# Tuning a minibinder against bacterial RsfS

The surface covered on the ribosomal silencing factor RsfS spans a sheet bearing both greasy and charged side chains, a neighbouring loop and a short helical stretch. A 90-residue minibinder lay across it with its first and third helices.

Target sequence: MEMSAEKLVQLIAQRVYDRKGFNIMAIDVREVSSITDFLLIAEGNIERHVVAISEDIQDCMREIGEKPFRVEGRENGDWLVLDYLNIMIHLFIPEMREKYQLEKLWSNGKIVDLHIETDKSKSNAI

Starting binder: DESDEEENLINKYKSLEALLAEIKNADEDEQVKILQEIYDAIKAAMESPHLSSMMRYYFRRVVEYLSKLFSGSTNSKIKDLISKMSKLVQ

In silico complex, binder last:
Amino acid sequence: MEMSAEKLVQLIAQRVYDRKGFNIMAIDVREVSSITDFLLIAEGNIERHVVAISEDIQDCMREIGEKPFRVEGRENGDWLVLDYLNIMIHLFIPEMREKYQLEKLWSNGKIVDLHIETDKSKSNAI
Amino acid sequence: DESDEEENLINKYKSLEALLAEIKNADEDEQVKILQEIYDAIKAAMESPHLSSMMRYYFRRVVEYLSKLFSGSTNSKIKDLISKMSKLVQ
Repeated sequence: MEMSAEKLVQLIAQRVYDRKGFNIMAIDVREVSSITDFLLIAEGNIERHVVAISEDIQDCMREIGEKPFRVEGRENGDWLVLDYLNIMIHLFIPEMREKYQLEKLWSNGKIVDLHIETDKSKSNAI
Repeated sequence: DESDEEENLINKYKSLEALLAEIKNADEDEQVKILQEIYDAIKAAMESPHLSSMMRYYFRRVVEYLSKLFSGSTNSKIKDLISKMSKLVQ
């Protein structure tokens, strides 16, 4: 039985957090977009960090048998897209995230509860 | 002003998504009109030497979606517009 797209978004978000990505959010756009179902948006500190996060996401997805339909922006690393068709992942450096505020294009979508386990959350798990 | 350029980009993006939502439920005559609007918008944007890689990517996904949506169409105007769009974004 395959993982749902929402659960997969949650898994990806956790991997981004674990690799020190930040400002992580996901939007359910199924009612407001014709070209995808979910957007995941996050930041890395610098271009190389963004690229490293993208590589970890791809490793994670490969383990469950998913290959990206397309990868764009890897050469520069300031705005990188991992496109899995029904899930689009946008990774930015902070300057580019702040400049474009991509999440505002999809402000009429529904925020996804990511359930990310943070250091505070993990320390309370006894 | 950077905020004017960013707002213009946001508006164009939302306009294309609105057209995509509209075309899904339109009759054939209206579908031709909407496809013409989409083609004209993409053509105008693609003529800019400063079009970002991300916007080029978005336009390819829009055209791929439309090509799939109308793959069974027998309307020659629709097929012609899809063909022209495909050449434009490749």

Every structure and effect here was computed, and none rests on a binding measurement. Swaps always refer to the binder, and each round was compared with the running best, initially the starting design.

## Round 1: E64M

Binder E64, in helix 3, formed a salt bridge with target R70. Predicted affinity fell with methionine there, and the complex could not be placed reliably. Losing the charge that paired with R70 was the likely cost.

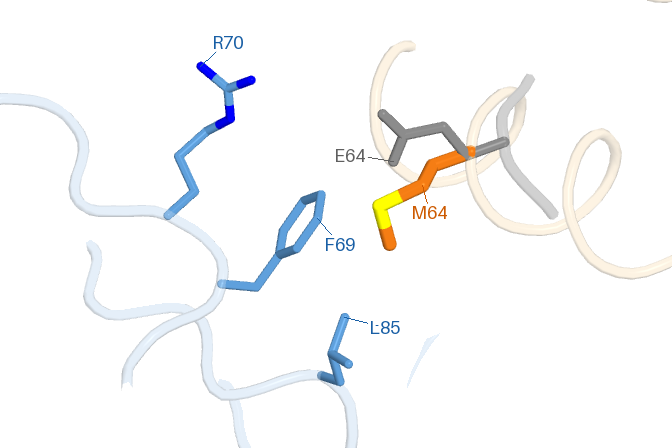
E64M near target F69, R70 and L85, with the old side chain gray, the new one orange and target residues blue. The close-ups each come from a single predicted structure, whose polar contacts are dashed; some don't hold up in repeat predictions, and the text doesn't count them.

## Round 2: K14R/M54P

In helix 1, K14 hydrogen-bonded to the backbone of target K104 and touched L105, while M54 in helix 3 rested on target W79 and V81. Predicted affinity held about level, so neither swap was kept. R14 retained only the L105 contact, and P54 added target G73. Gains and losses may have cancelled.

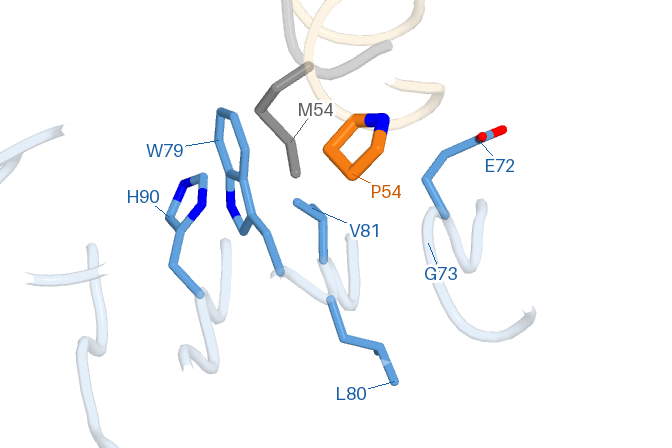
M54P beside target G73, W79 and V81.

## Round 3: I10F

I10, in helix 1, leaned on target L105. The predicted effect was negative, and no dependable pose emerged. Phenylalanine is hydrophobic too, so the cause was unclear; perhaps the ring fitted poorly in this particular design.

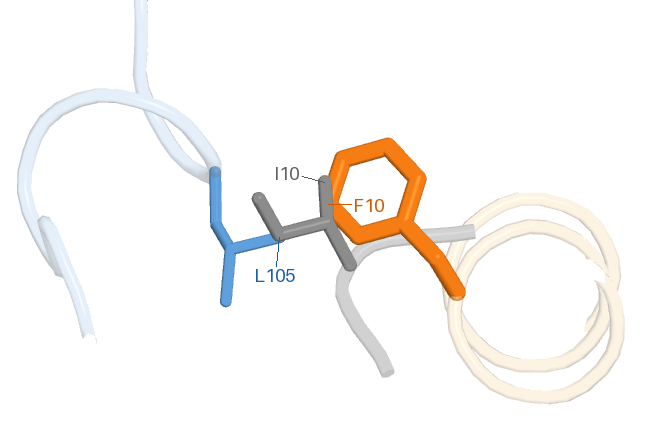
I10F next to target L105.

## Round 4: Y57L

Y57, in helix 3, lay against target R70, E72, D83 and M88 and hydrogen-bonded to D83. Leucine lowered predicted affinity and left the binding mode uncertain. It offers neither a broad ring nor a hydroxyl, both probably useful on this partly charged patch.

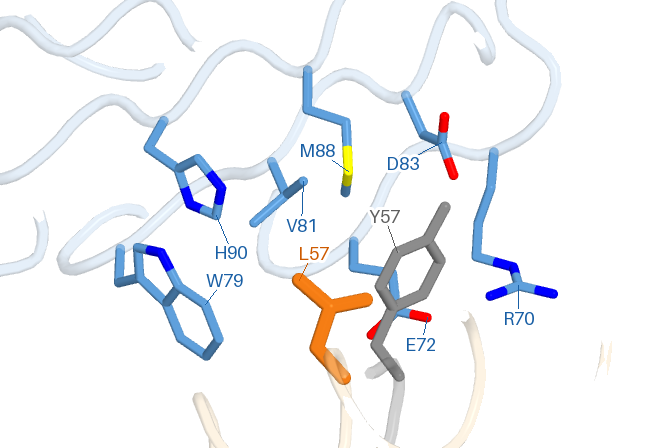
Y57L among target R70, E72, D83 and M88.

## Round 5: Y65E

Further along helix 3, Y65 covered target loop residues S34 and I35. Predicted affinity fell sharply, with no trustworthy pose. A carboxylate is presumably a poor substitute for an aromatic ring against isoleucine.

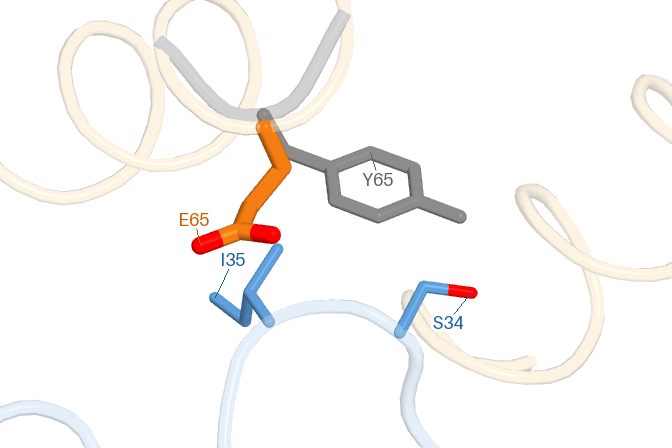
Y65E, laid onto the earlier design's pose, by target S34 and I35.

## Round 6: K14P

K14 touched target L105 and donated a hydrogen bond to the K104 backbone. The predicted effect was strongly negative, and the binder found no convincing placement. Proline cannot donate that bond and probably also distorted helix 1.

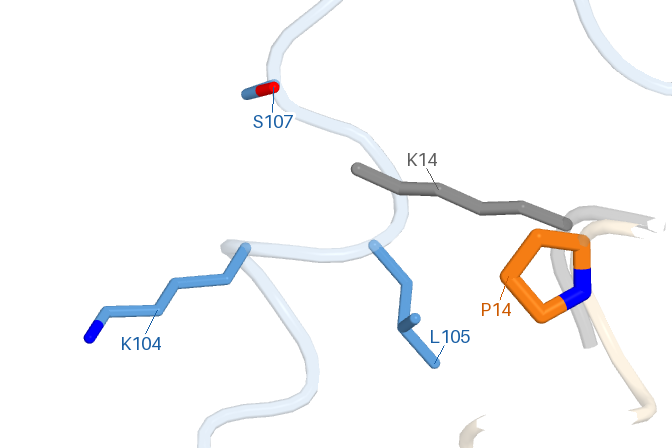
K14P near target K104 and L105.

## Round 7: R61M/V62I

In helix 3, R61 formed a salt bridge with target D83, hydrogen-bonded to the I35 backbone and contacted M88; V62 only grazed I35. Predicted affinity dropped steeply, and the pose became unreliable. Losing arginine's polar bonds seems the likelier cause, although neither swap was tested alone.

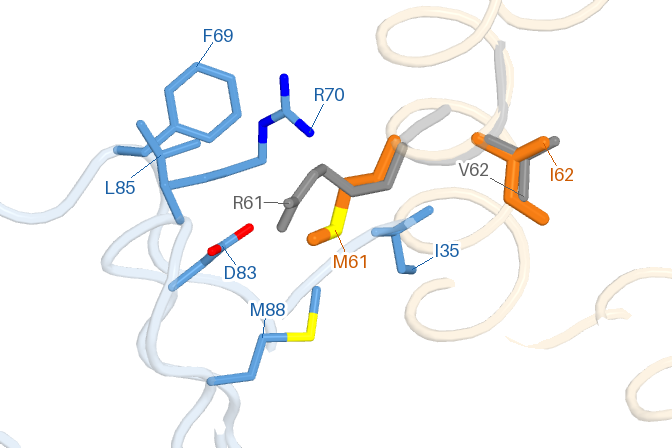
R61M/V62I, laid onto the earlier design's pose, near target I35, D83 and M88.

## Round 8: E6D/E64Q

E6, early in helix 1, touched target K99, and E64 paired with target R70. The predicted effect was large and negative, with no well-defined complex. As in round 1, position 64 lost its charge, but the shorter side chain at 6 may also have contributed.

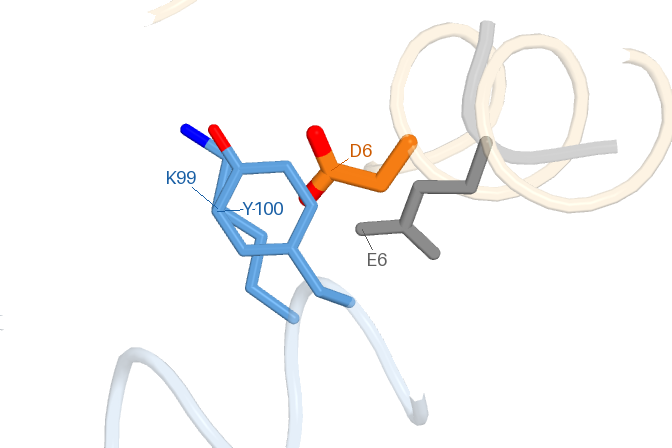
E6D beside target K99 and Y100.

## Round 9: Y57Q/Y65S

This round replaced the tyrosine bonded to target D83 and the one covering target S34 and I35. Predicted affinity fell a long way, and no credible pose remained. Smaller polar side chains probably could not replace the rings' packing, though the pair did not reveal each swap's share.

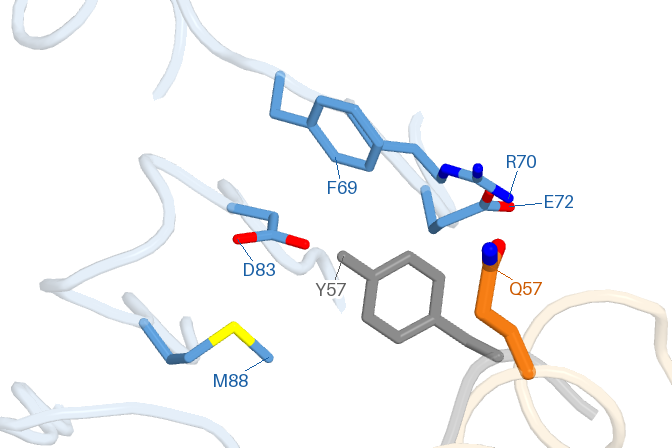
Y57Q near target R70, E72, D83 and M88.

## Round 10: R60M

R60, in helix 3, formed a salt bridge with target E72 while sitting near the like charge of target R70. The predicted effect was negative. M60 rested against R70 without the bridge, suggesting that the attraction had outweighed the repulsion.

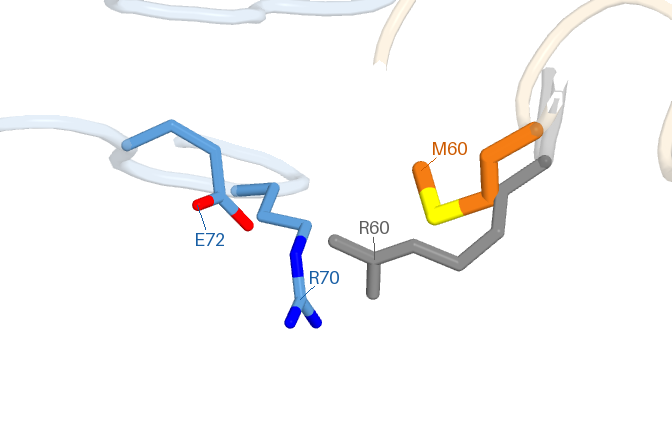
R60M with target R70 and E72.

## Round 11: Y57Q

Here glutamine alone replaced the tyrosine lying across target R70, E72, D83 and M88. Predicted affinity fell heavily, again without a reliable pose. This swap was therefore enough for a loss like that of round 9. Glutamine can hydrogen-bond yet fared worse than leucine, hinting that hydrophobic bulk matters here.

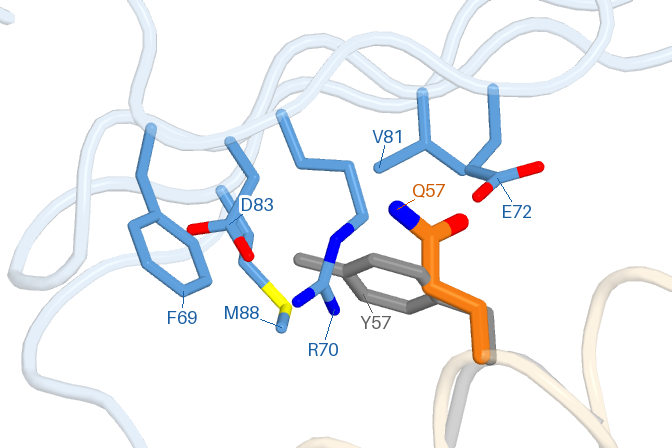
Y57Q, laid onto the earlier design's pose, among target R70, E72, D83 and M88.

## Round 12: S53R

S53, at the start of helix 3, had no consistent contact with the target. Predicted affinity rose sharply, and this became the running best. R53 formed a salt bridge with target D78 and lay against W79. Binder Y57 also gained W79, while binder Y58 reached target M88 and hydrogen-bonded to H90. The long cationic side chain seems to have anchored this end of the helix and settled its neighbours onto the sheet.

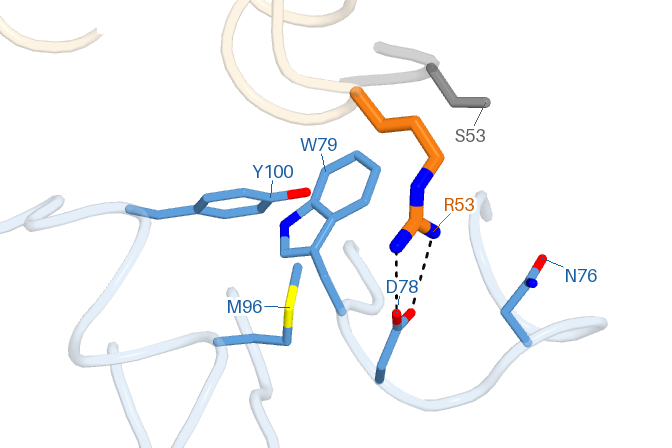
S53R beside target D78 and W79.

## Round 13: M54P

With R53 in place, M54 contacted target W79, Y100 and L102. Proline made predicted affinity fall. P54 kept those partners and touched F92, but binder Y58 lost target H90 and L102. The rigid residue may have shifted helix 3, costing contacts a turn away.

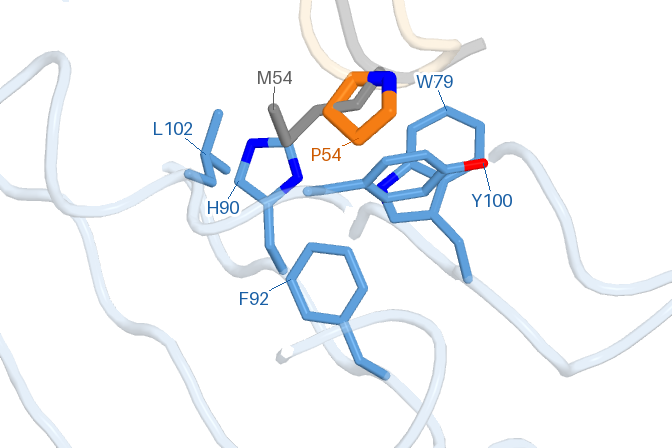
M54P among target W79, F92, Y100 and L102.

## Round 14: I10F/K14R

I10 and K14 both touched target L105, and K14 also bonded to the K104 backbone. The predicted effect was positive, and both swaps joined S53R in the running best. F10 lay against K104 and L105, while R14 hydrogen-bonded to the backbones of both, as arginine's multiple donors allow. I10F alone had hurt in round 3, so the gain may depend on the pairing, on R53 or on both.

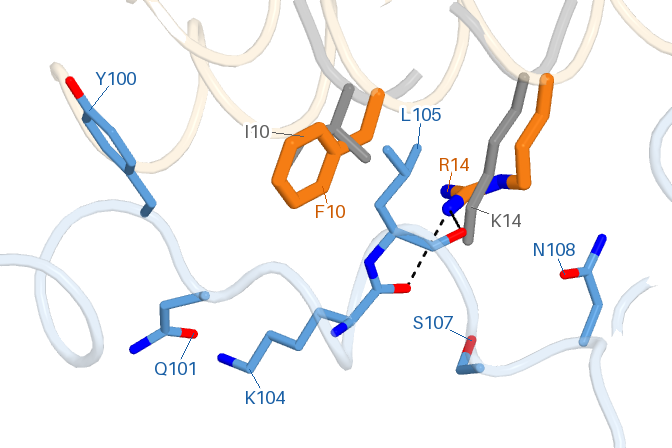
I10F/K14R next to target K104 and L105.

## Round 15: Y13M/M54P

Y13, in helix 1, contacted target L105 and W106, and M54 now sat among target W79, F92, Y100 and L102. Predicted affinity fell steeply. M13 lost W106, P54 traded F92, Y100 and L102 for G73 and V81, and binder R14 lost both backbone bonds. A few new contacts elsewhere apparently did not compensate. The drop exceeded that of round 13, which may implicate Y13M, but the running best had changed in between.

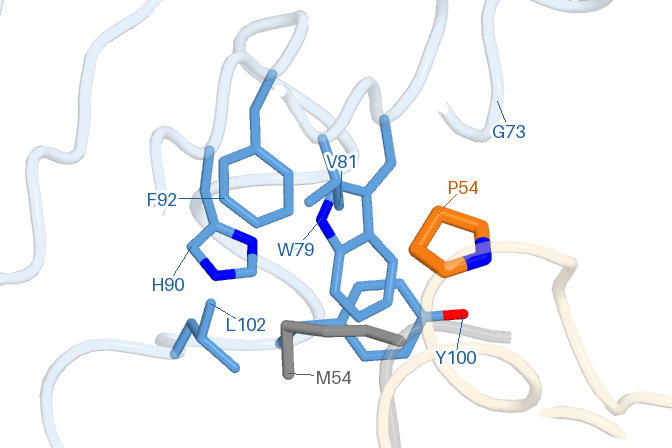
M54P near target G73, W79, V81, F92, Y100 and L102.

## Round 16: L20M/R60K

L20, in helix 1, touched target S34, and R60 paired with target E72. The predicted effect was neutral, and the running best stayed. M20 additionally reached target I35, while K60 kept the E72 bridge and remained near R70. Together with round 10, this suggests that position 60 mainly needs a positive charge.

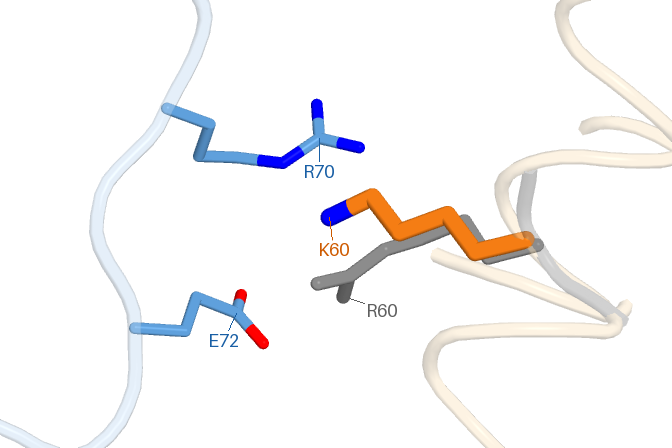
R60K with target R70 and E72.

## What RsfS wants from a binder

The best design overall carried I10F/K14R/S53R. Its predicted affinity was far above that of the start, and its interface was modelled with confidence.

Final binder: DESDEEENLFNKYRSLEALLAEIKNADEDEQVKILQEIYDAIKAAMESPHLSRMMRYYFRRVVEYLSKLFSGSTNSKIKDLISKMSKLVQ

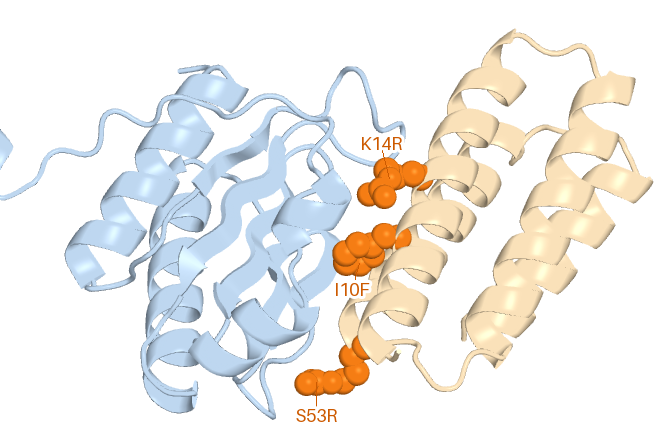
The final complex, with the target pale blue, the binder pale orange and side chains changed from the start as orange spheres.

On helix 3, the predictions favor charges matched to the target: arginine at 53 for D78, arginine or lysine at 60 for E72, arginine at 61 for D83, and glutamate at 64 for R70. Among these they favor large packing residues, with methionine at 54 against target W79, F92, Y100 and L102, tyrosine at 57 over the sheet, and tyrosine at 65 on target S34 and I35. Binder Y58, never swapped, hydrogen-bonded to target H90 and W106 in the final model.

On helix 1, they favor F10 and R14 together, alongside R53, to engage target K104 and L105. Binder Y13 covered target L105 and W106, and the untested E17 bonded to target S33 and the S34 backbone.

The changes to avoid, by these predictions, are neutralizing the salt bridges, replacing the interface tyrosines with non-aromatic residues, and placing proline at 14 or, once R53 is present, at 54.